Tuning a minibinder against a DUF6916 protein

The target is a DUF6916 domain-containing protein from Ilumatobacter sp.

Target sequence: MEHEDVTPEAFEAVVETEFTLPLADGGTYAVALASCTRLTATPGAPRAEPFTLLFDGPPGPHLPQGTFTFTHATLGDVTIFVVPLGPGPDGRHRYEAVFN

Starting binder: GRYYDLNGHPAEIEALVVFDEDGNILYSHNPEEISDEILEKARKLVEEYRKKGLERVYIFITEEGDAYALIIIEDHVLLYKLLRERLR

Computed backbone of the complex, before any changes:
Amino acid sequence: MEHEDVTPEAFEAVVETEFTLPLADGGTYAVALASCTRLTATPGAPRAEPFTLLFDGPPGPHLPQGTFTFTHATLGDVTIFVVPLGPGPDGRHRYEAVFN
Amino acid sequence: GRYYDLNGHPAEIEALVVFDEDGNILYSHNPEEISDEILEKARKLVEEYRKKGLERVYIFITEEGDAYALIIIEDHVLLYKLLRERLR
């Protein structure tokens, strides 16, 4: 996914779809995009249309905060800095990615 | 330095704390880099936002030049200390 294609519209179009992260052991870690929420622009920030992504991951093991390259069926490879939010109401781990 | 978003430029946070809506810490990275004064300021801003129904990103800079981003989500809050060299 090219930088100029990183828009809230692109992610809004793929809410409720899966992003996968290949692991060193040959397995995968899958998260689902739960929401894309547009934010109010901050004066002086580089992004004209800021937004945040909320991902639902599985219960059990979780990712640390960091930058990961996920694979998505229509967006291709997407490199995203995520922050773990701890388990949500259903026990699954959630992650936030802010594009400010 | 200039301001960078977290997904526009890699690895630009110095510290991170995630709170639940009761103020319990759910996750942290280098929390010792965030003073108790800043944590208290963040908790007060969250309380103010909930009363007014305002949400999202709150960026503030201390007199010492440290920049923080506070992101308020329904059941949790993210507080970032931004890497100072990249904010000017």

All structures and outcomes here are computed predictions of the binding interface, not measurements.

The first mutant, His76Lys, is predicted to bind much more weakly than the starting binder. His76, on the binder's fifth strand, rests against the target's Leu85. A flexible, charged lysine may be a poor substitute for a flat ring there, though the mutant has no reliable pose to confirm it.

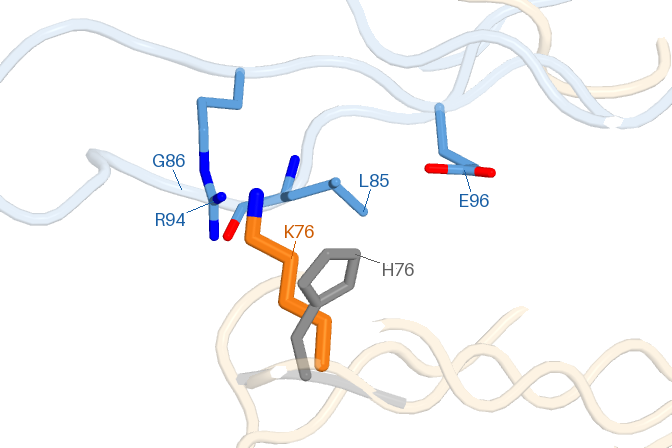
His76Lys overlaid on the earlier pose near target Leu85, Arg94 and Glu96, with the old side chain gray, the new one orange and the target blue. These views use one predicted model apiece and draw its polar contacts as dashes; the text goes by what most predictions agree on, which may be fewer bonds.

With Asn7Asp/Val18Ala, computed binding drops sharply. The binder's loop residue Asn7 hydrogen-bonds to the backbone of target Phe81 and Val98, while Val18, on the first strand, only grazes the target. Aspartate lacks the amide's hydrogen-bond donor, a plausible cost, but the pose is uncertain and the two swaps cannot be separated.

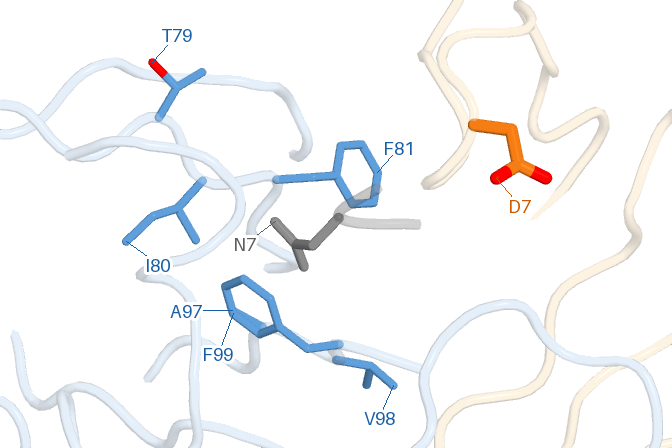
Asn7Asp overlaid on the earlier pose near target Phe81, Val98 and Phe99.

His76Asp comes out behind in the prediction, again without a dependable pose. Since both charges fare worse than histidine, the ring's fit against target Leu85 probably matters more than the sign of the charge.

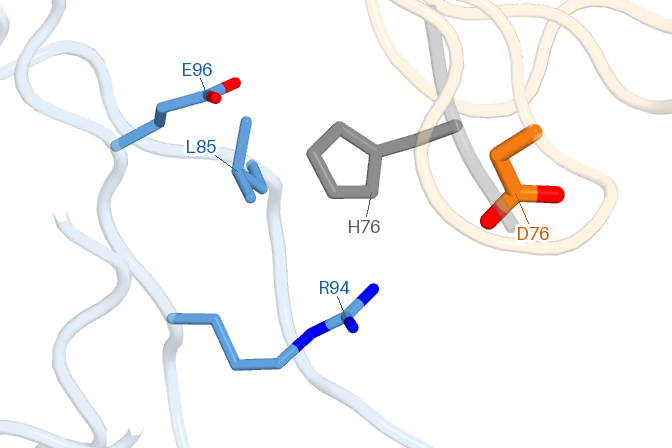
His76Asp with target Leu85, Arg94 and Glu96.

His29Arg/His76Asn is strongly disfavored by the calculation. His29, on the binder's second strand, touches and hydrogen-bonds to target Gln65, and arginine may be too long to do the same. The mutant also gives up the ring at position 76. With no settled pose, either swap could be responsible.

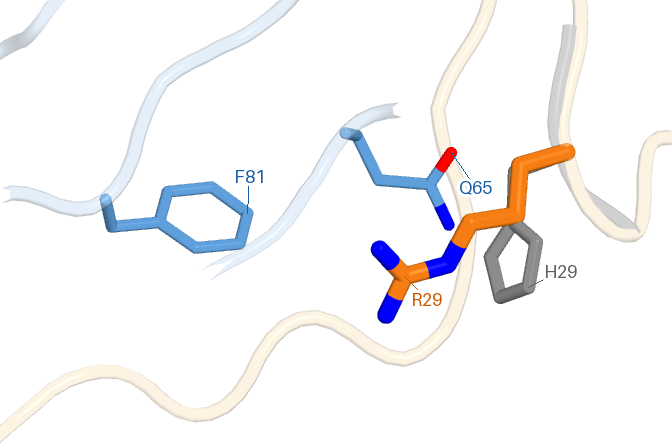
His29Arg overlaid on the earlier pose near target Gln65 and Phe81.

Tyr4Phe/Asp5Asn/Asn7Gln is predicted to destabilize the complex. All three sit in the binder's N-terminal loop, where Tyr4 has no steady contact and Asp5 forms a salt bridge with target Arg47. Asparagine removes that charge, and glutamine lengthens the amide at position 7. The pose is too uncertain to tell which matters.

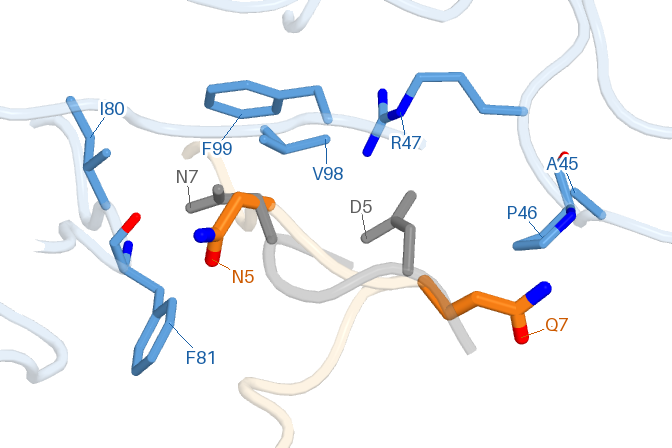
Asp5Asn and Asn7Gln overlaid on the earlier pose near target Arg47, Phe81 and Val98.

Leu78Ala/Tyr80Glu falls far behind in the prediction. Both original residues lie on the binder's fifth strand and cover target Val83, with Leu78 also touching target Glu96. Shrinking one and charging the other probably strips away hydrophobic cover, although no trustworthy pose emerges.

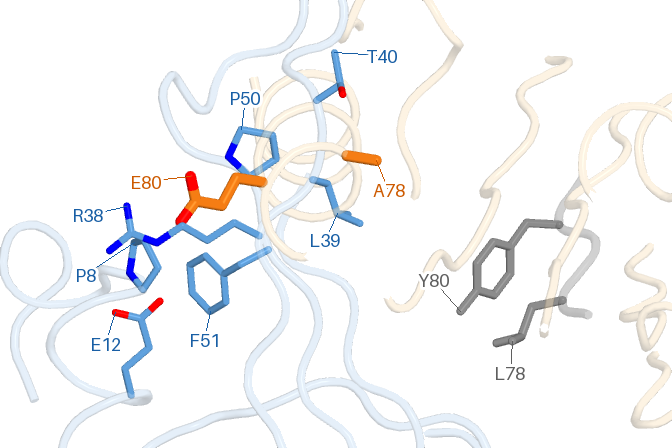
Leu78Ala and Tyr80Glu overlaid on the earlier pose, with target residues including Arg38, Leu39 and Pro50.

Computed binding goes down for Asp5Glu/Ile71Leu. Glutamate keeps the charge that pairs with target Arg47 but extends its reach, and leucine rebranches a fourth-strand side chain that sits on target Val98. Shape may matter at either site, but the uncertain pose leaves the cause open.

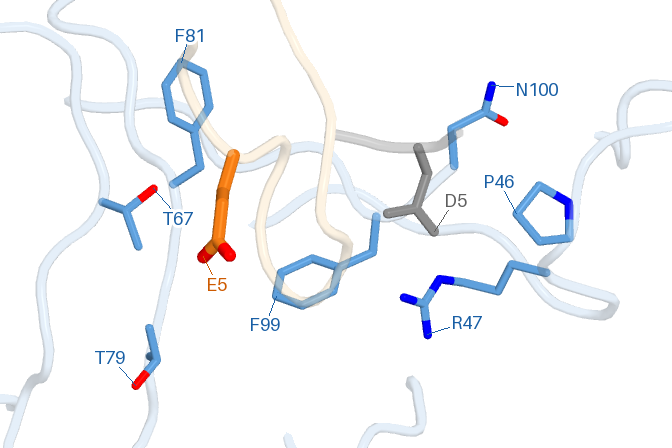
Asp5Glu overlaid on the earlier pose near target Pro46, Arg47 and Asn100.

Ile73Arg is predicted to bind more tightly and becomes the incumbent, the design that later mutants build on and are compared with. Isoleucine in this binder loop hardly reaches target Glu96. Arginine forms a salt bridge with it, hydrogen-bonds to target Thr37 and lies against target Thr52. Its length and positive charge appear well matched to this polar, acidic patch. Elsewhere, binder Leu6 gains contact with target Val98.

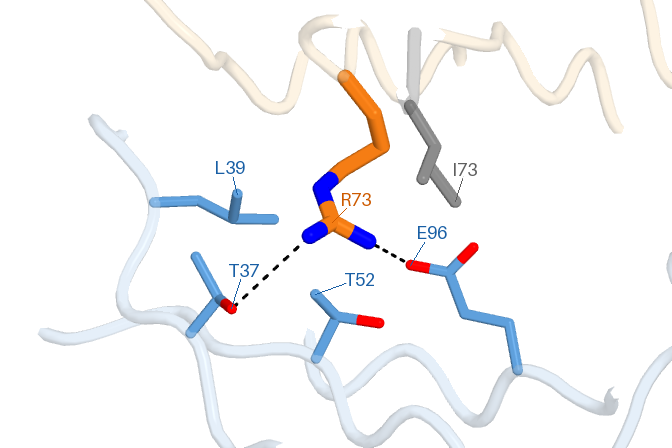
Ile73Arg with target Thr37, Leu39, Thr52 and Glu96.

Tyr4Phe/Ile71Val comes out ahead in the prediction, and both swaps are carried forward. Binder position 4 now hydrogen-bonds through its backbone to target Asn100, with or without the hydroxyl, and the smaller Val71 still meets target Val98. A few contacts are lost, including binder Asn7's bond to that valine's backbone, so the contacts do not explain the gain.

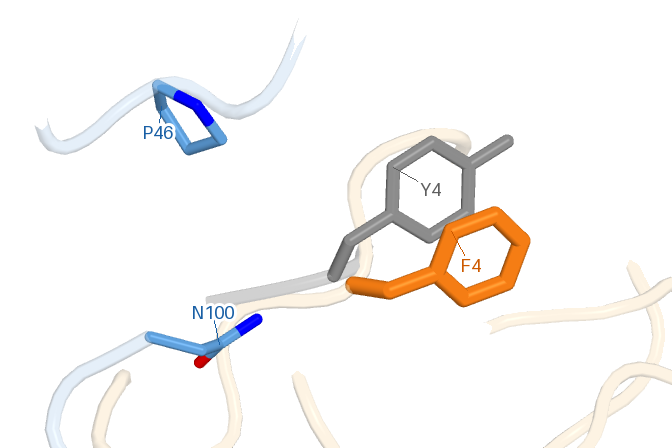
Tyr4Phe with target Pro46 and Asn100.

The calculation disfavors His29Asp/Ile38Val/Ile59Val. Asp29 keeps histidine's contact and hydrogen bond with target Gln65. Binder position 38, in a helix, has no steady contact with the target, and position 59, on the third strand, only brushes it. The interface offers no clear cause, though trimming two isoleucines might loosen the binder's own packing.

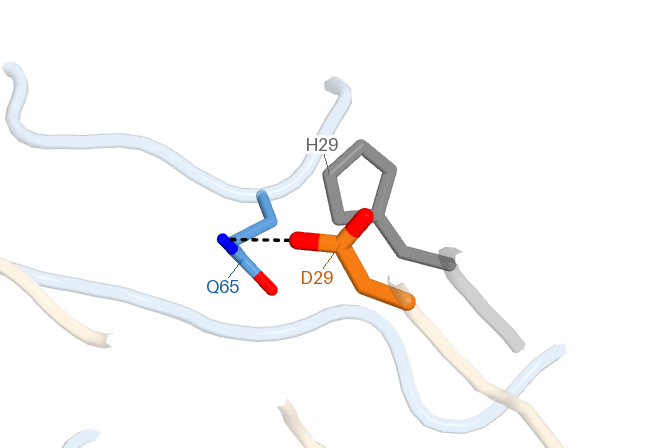
His29Asp with target Gln65.

Asp5Lys is predicted to bind more weakly. In the incumbent, Asp5 has no steady salt bridge and just skims target Asn100. Lysine settles against target Pro46, and other contacts appear elsewhere, yet these do not pay off. One possibility is that a positive charge is unwelcome near target Arg47.

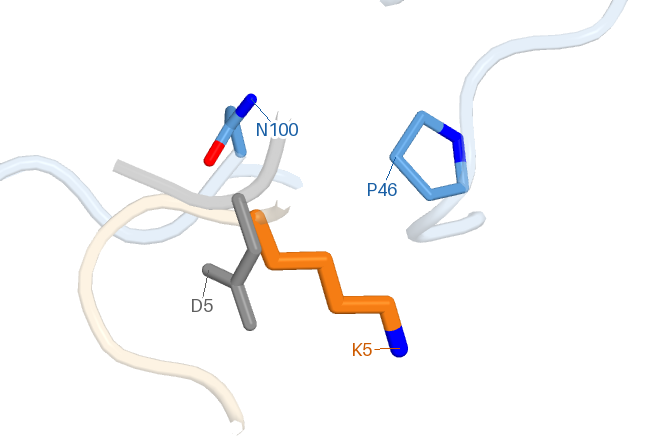
Asp5Lys with target Pro46 and Asn100.

Asp5Lys/Leu16Ile/Ile59Val also lowers computed binding. Lys5 again meets target Pro46, Ile16 on the first strand keeps leucine's contact with target Val83, and Val59 stays marginal. Binder Val18 loses target Leu85, and binder His29 loses its hydrogen bond to target Gln65. Because Lys5 is disfavored alone, this says little about the other two swaps.

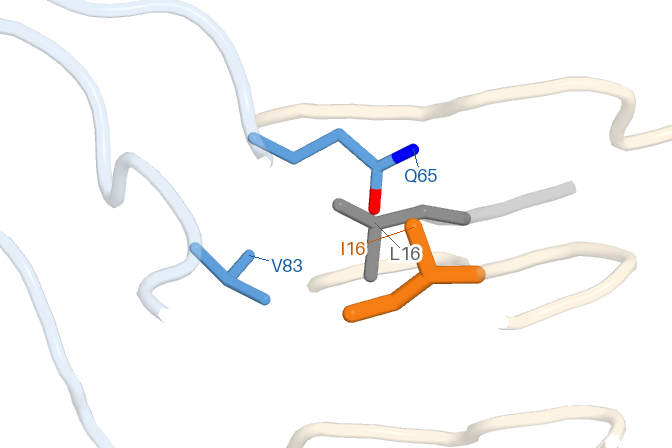
Leu16Ile with target Gln65 and Val83.

Asp5Lys/Lys41Glu trails the incumbent in the prediction. Position 41, in a binder helix, makes no steady target contact with either charge, and Lys5 rests on target Pro46 as before. Reversing the helix charge does not rescue the lysine.

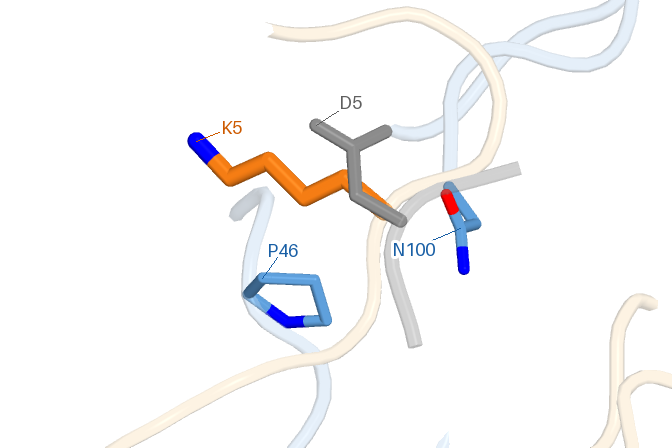
Asp5Lys with target Pro46 and Asn100.

Asn7Gln/Leu16Ile/His29Asp is predicted to stabilize the complex and takes over as the incumbent. Gln7 hydrogen-bonds to the backbone of both target Phe81 and Val98, where Asn7 had kept only the bond to Phe81. Ile16 touches target Gln65 as well as Val83, and Asp29 retains the hydrogen bond to Gln65. Binder Pro10 and Tyr27 gain contacts with target Phe81 and Val83, respectively. The longer amide may bridge the two target strands better here, but no swap is isolated, and each has also appeared in a losing combination.

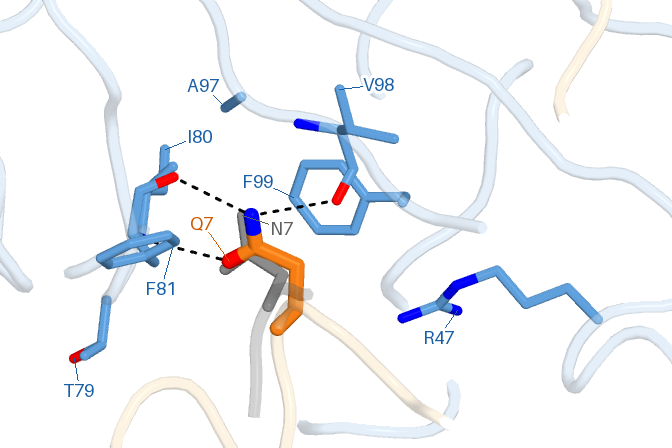
Asn7Gln with target residues including Phe81, Val98 and Phe99.

Computed binding falls steeply with Leu6Ala/Tyr27Leu/Asp29Glu. Leu6 lies against target Val98 and Asn100 and makes a backbone hydrogen bond to the latter, whereas Ala6 touches target His3 instead. Binder Phe4 loses its bond to Asn100 and Gln7 leaves Phe81, suggesting that the whole loop has shifted. On the second strand, Leu27 keeps target Pro84 but loses tyrosine's contact with Val83 and hydrogen bond to Gln65, while Glu29 still bonds to Gln65. The smaller side chains at 6 and 27 are both plausible causes.

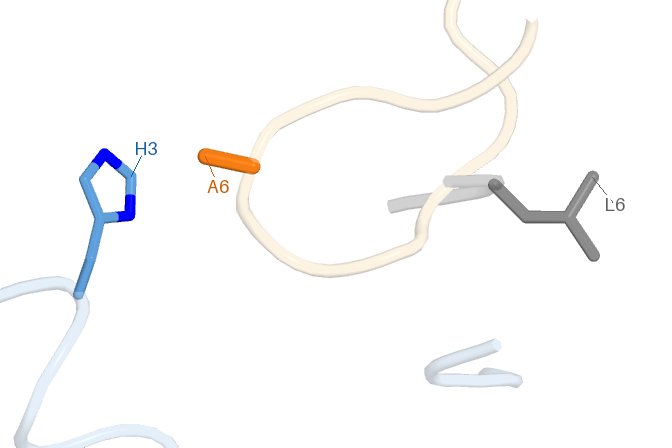
Leu6Ala with target His3, the old binder overlaid on the new pose.

Arg2Lys/Asp5Gln/Leu26Phe is predicted to bind far more weakly. The binder's Arg2 and Asp5 only graze the target around Pro46, as does second-strand Leu26 at target Leu85. The mutant removes a negative charge near target Arg47 and adds a bulky ring, but has no reliable pose, and such light contacts do not account for so large a loss.

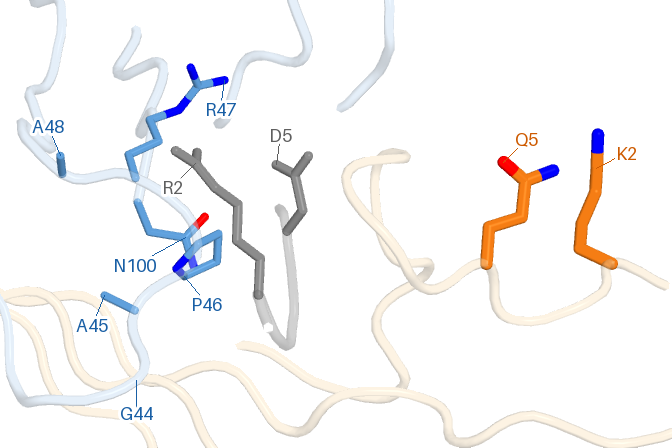
Asp5Gln and Arg2Lys overlaid on the earlier pose near target Pro46, Arg47 and Asn100.

The best design overall carries Tyr4Phe/Asn7Gln/Leu16Ile/His29Asp/Ile71Val/Ile73Arg. It is predicted to bind far more tightly than the starting binder, with a confidently modelled interface.

Final binder: GRYFDLQGHPAEIEAIVVFDEDGNILYSDNPEEISDEILEKARKLVEEYRKKGLERVYIFITEEGDAYALVIREDHVLLYKLLRERLR

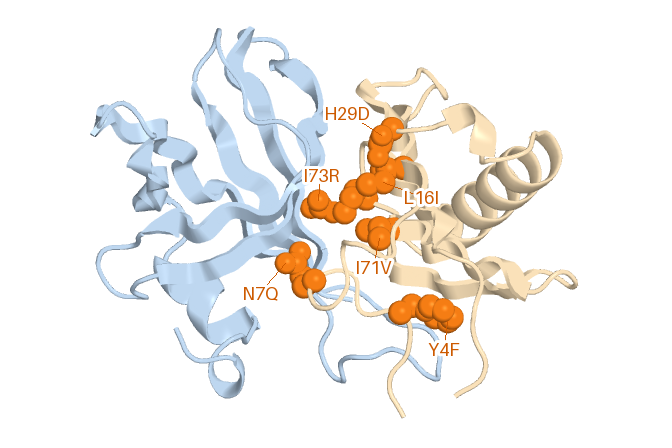
The final complex, with the target pale blue, the binder pale orange and side chains that differ from the start as orange spheres.

For this target, the predictions favor hydrophobic cover over its strands, edged with well-placed polar groups. Binder Leu6 and Val71 cover target Val98, Pro10 and Ile13 cover Phe81, and Ile16, Tyr27 and Leu78 surround Val83. The clearest single gain is a long, positive side chain at binder position 73, reaching target Glu96 and Thr37. Histidine is preferred at 76, where it meets target Leu85 and hydrogen-bonds to Glu96.

The favored design also has an amide at position 7 for the backbone of target Phe81 and Val98, and hydrogen-bonding side chains at 27 and 29 for target Gln65. Backbone hydrogen bonds tie binder positions 4 and 6 to target Asn100, and 55 and 57 to the target loop around Thr40.

The predictions argue against lysine or aspartate at binder position 76, and against lysine at 5, where no mutant that replaces aspartate comes out ahead. More tentatively, since these swaps come only in combinations, they discourage aspartate at 7, glutamate at 80, and smaller side chains at 6, 27 and 78.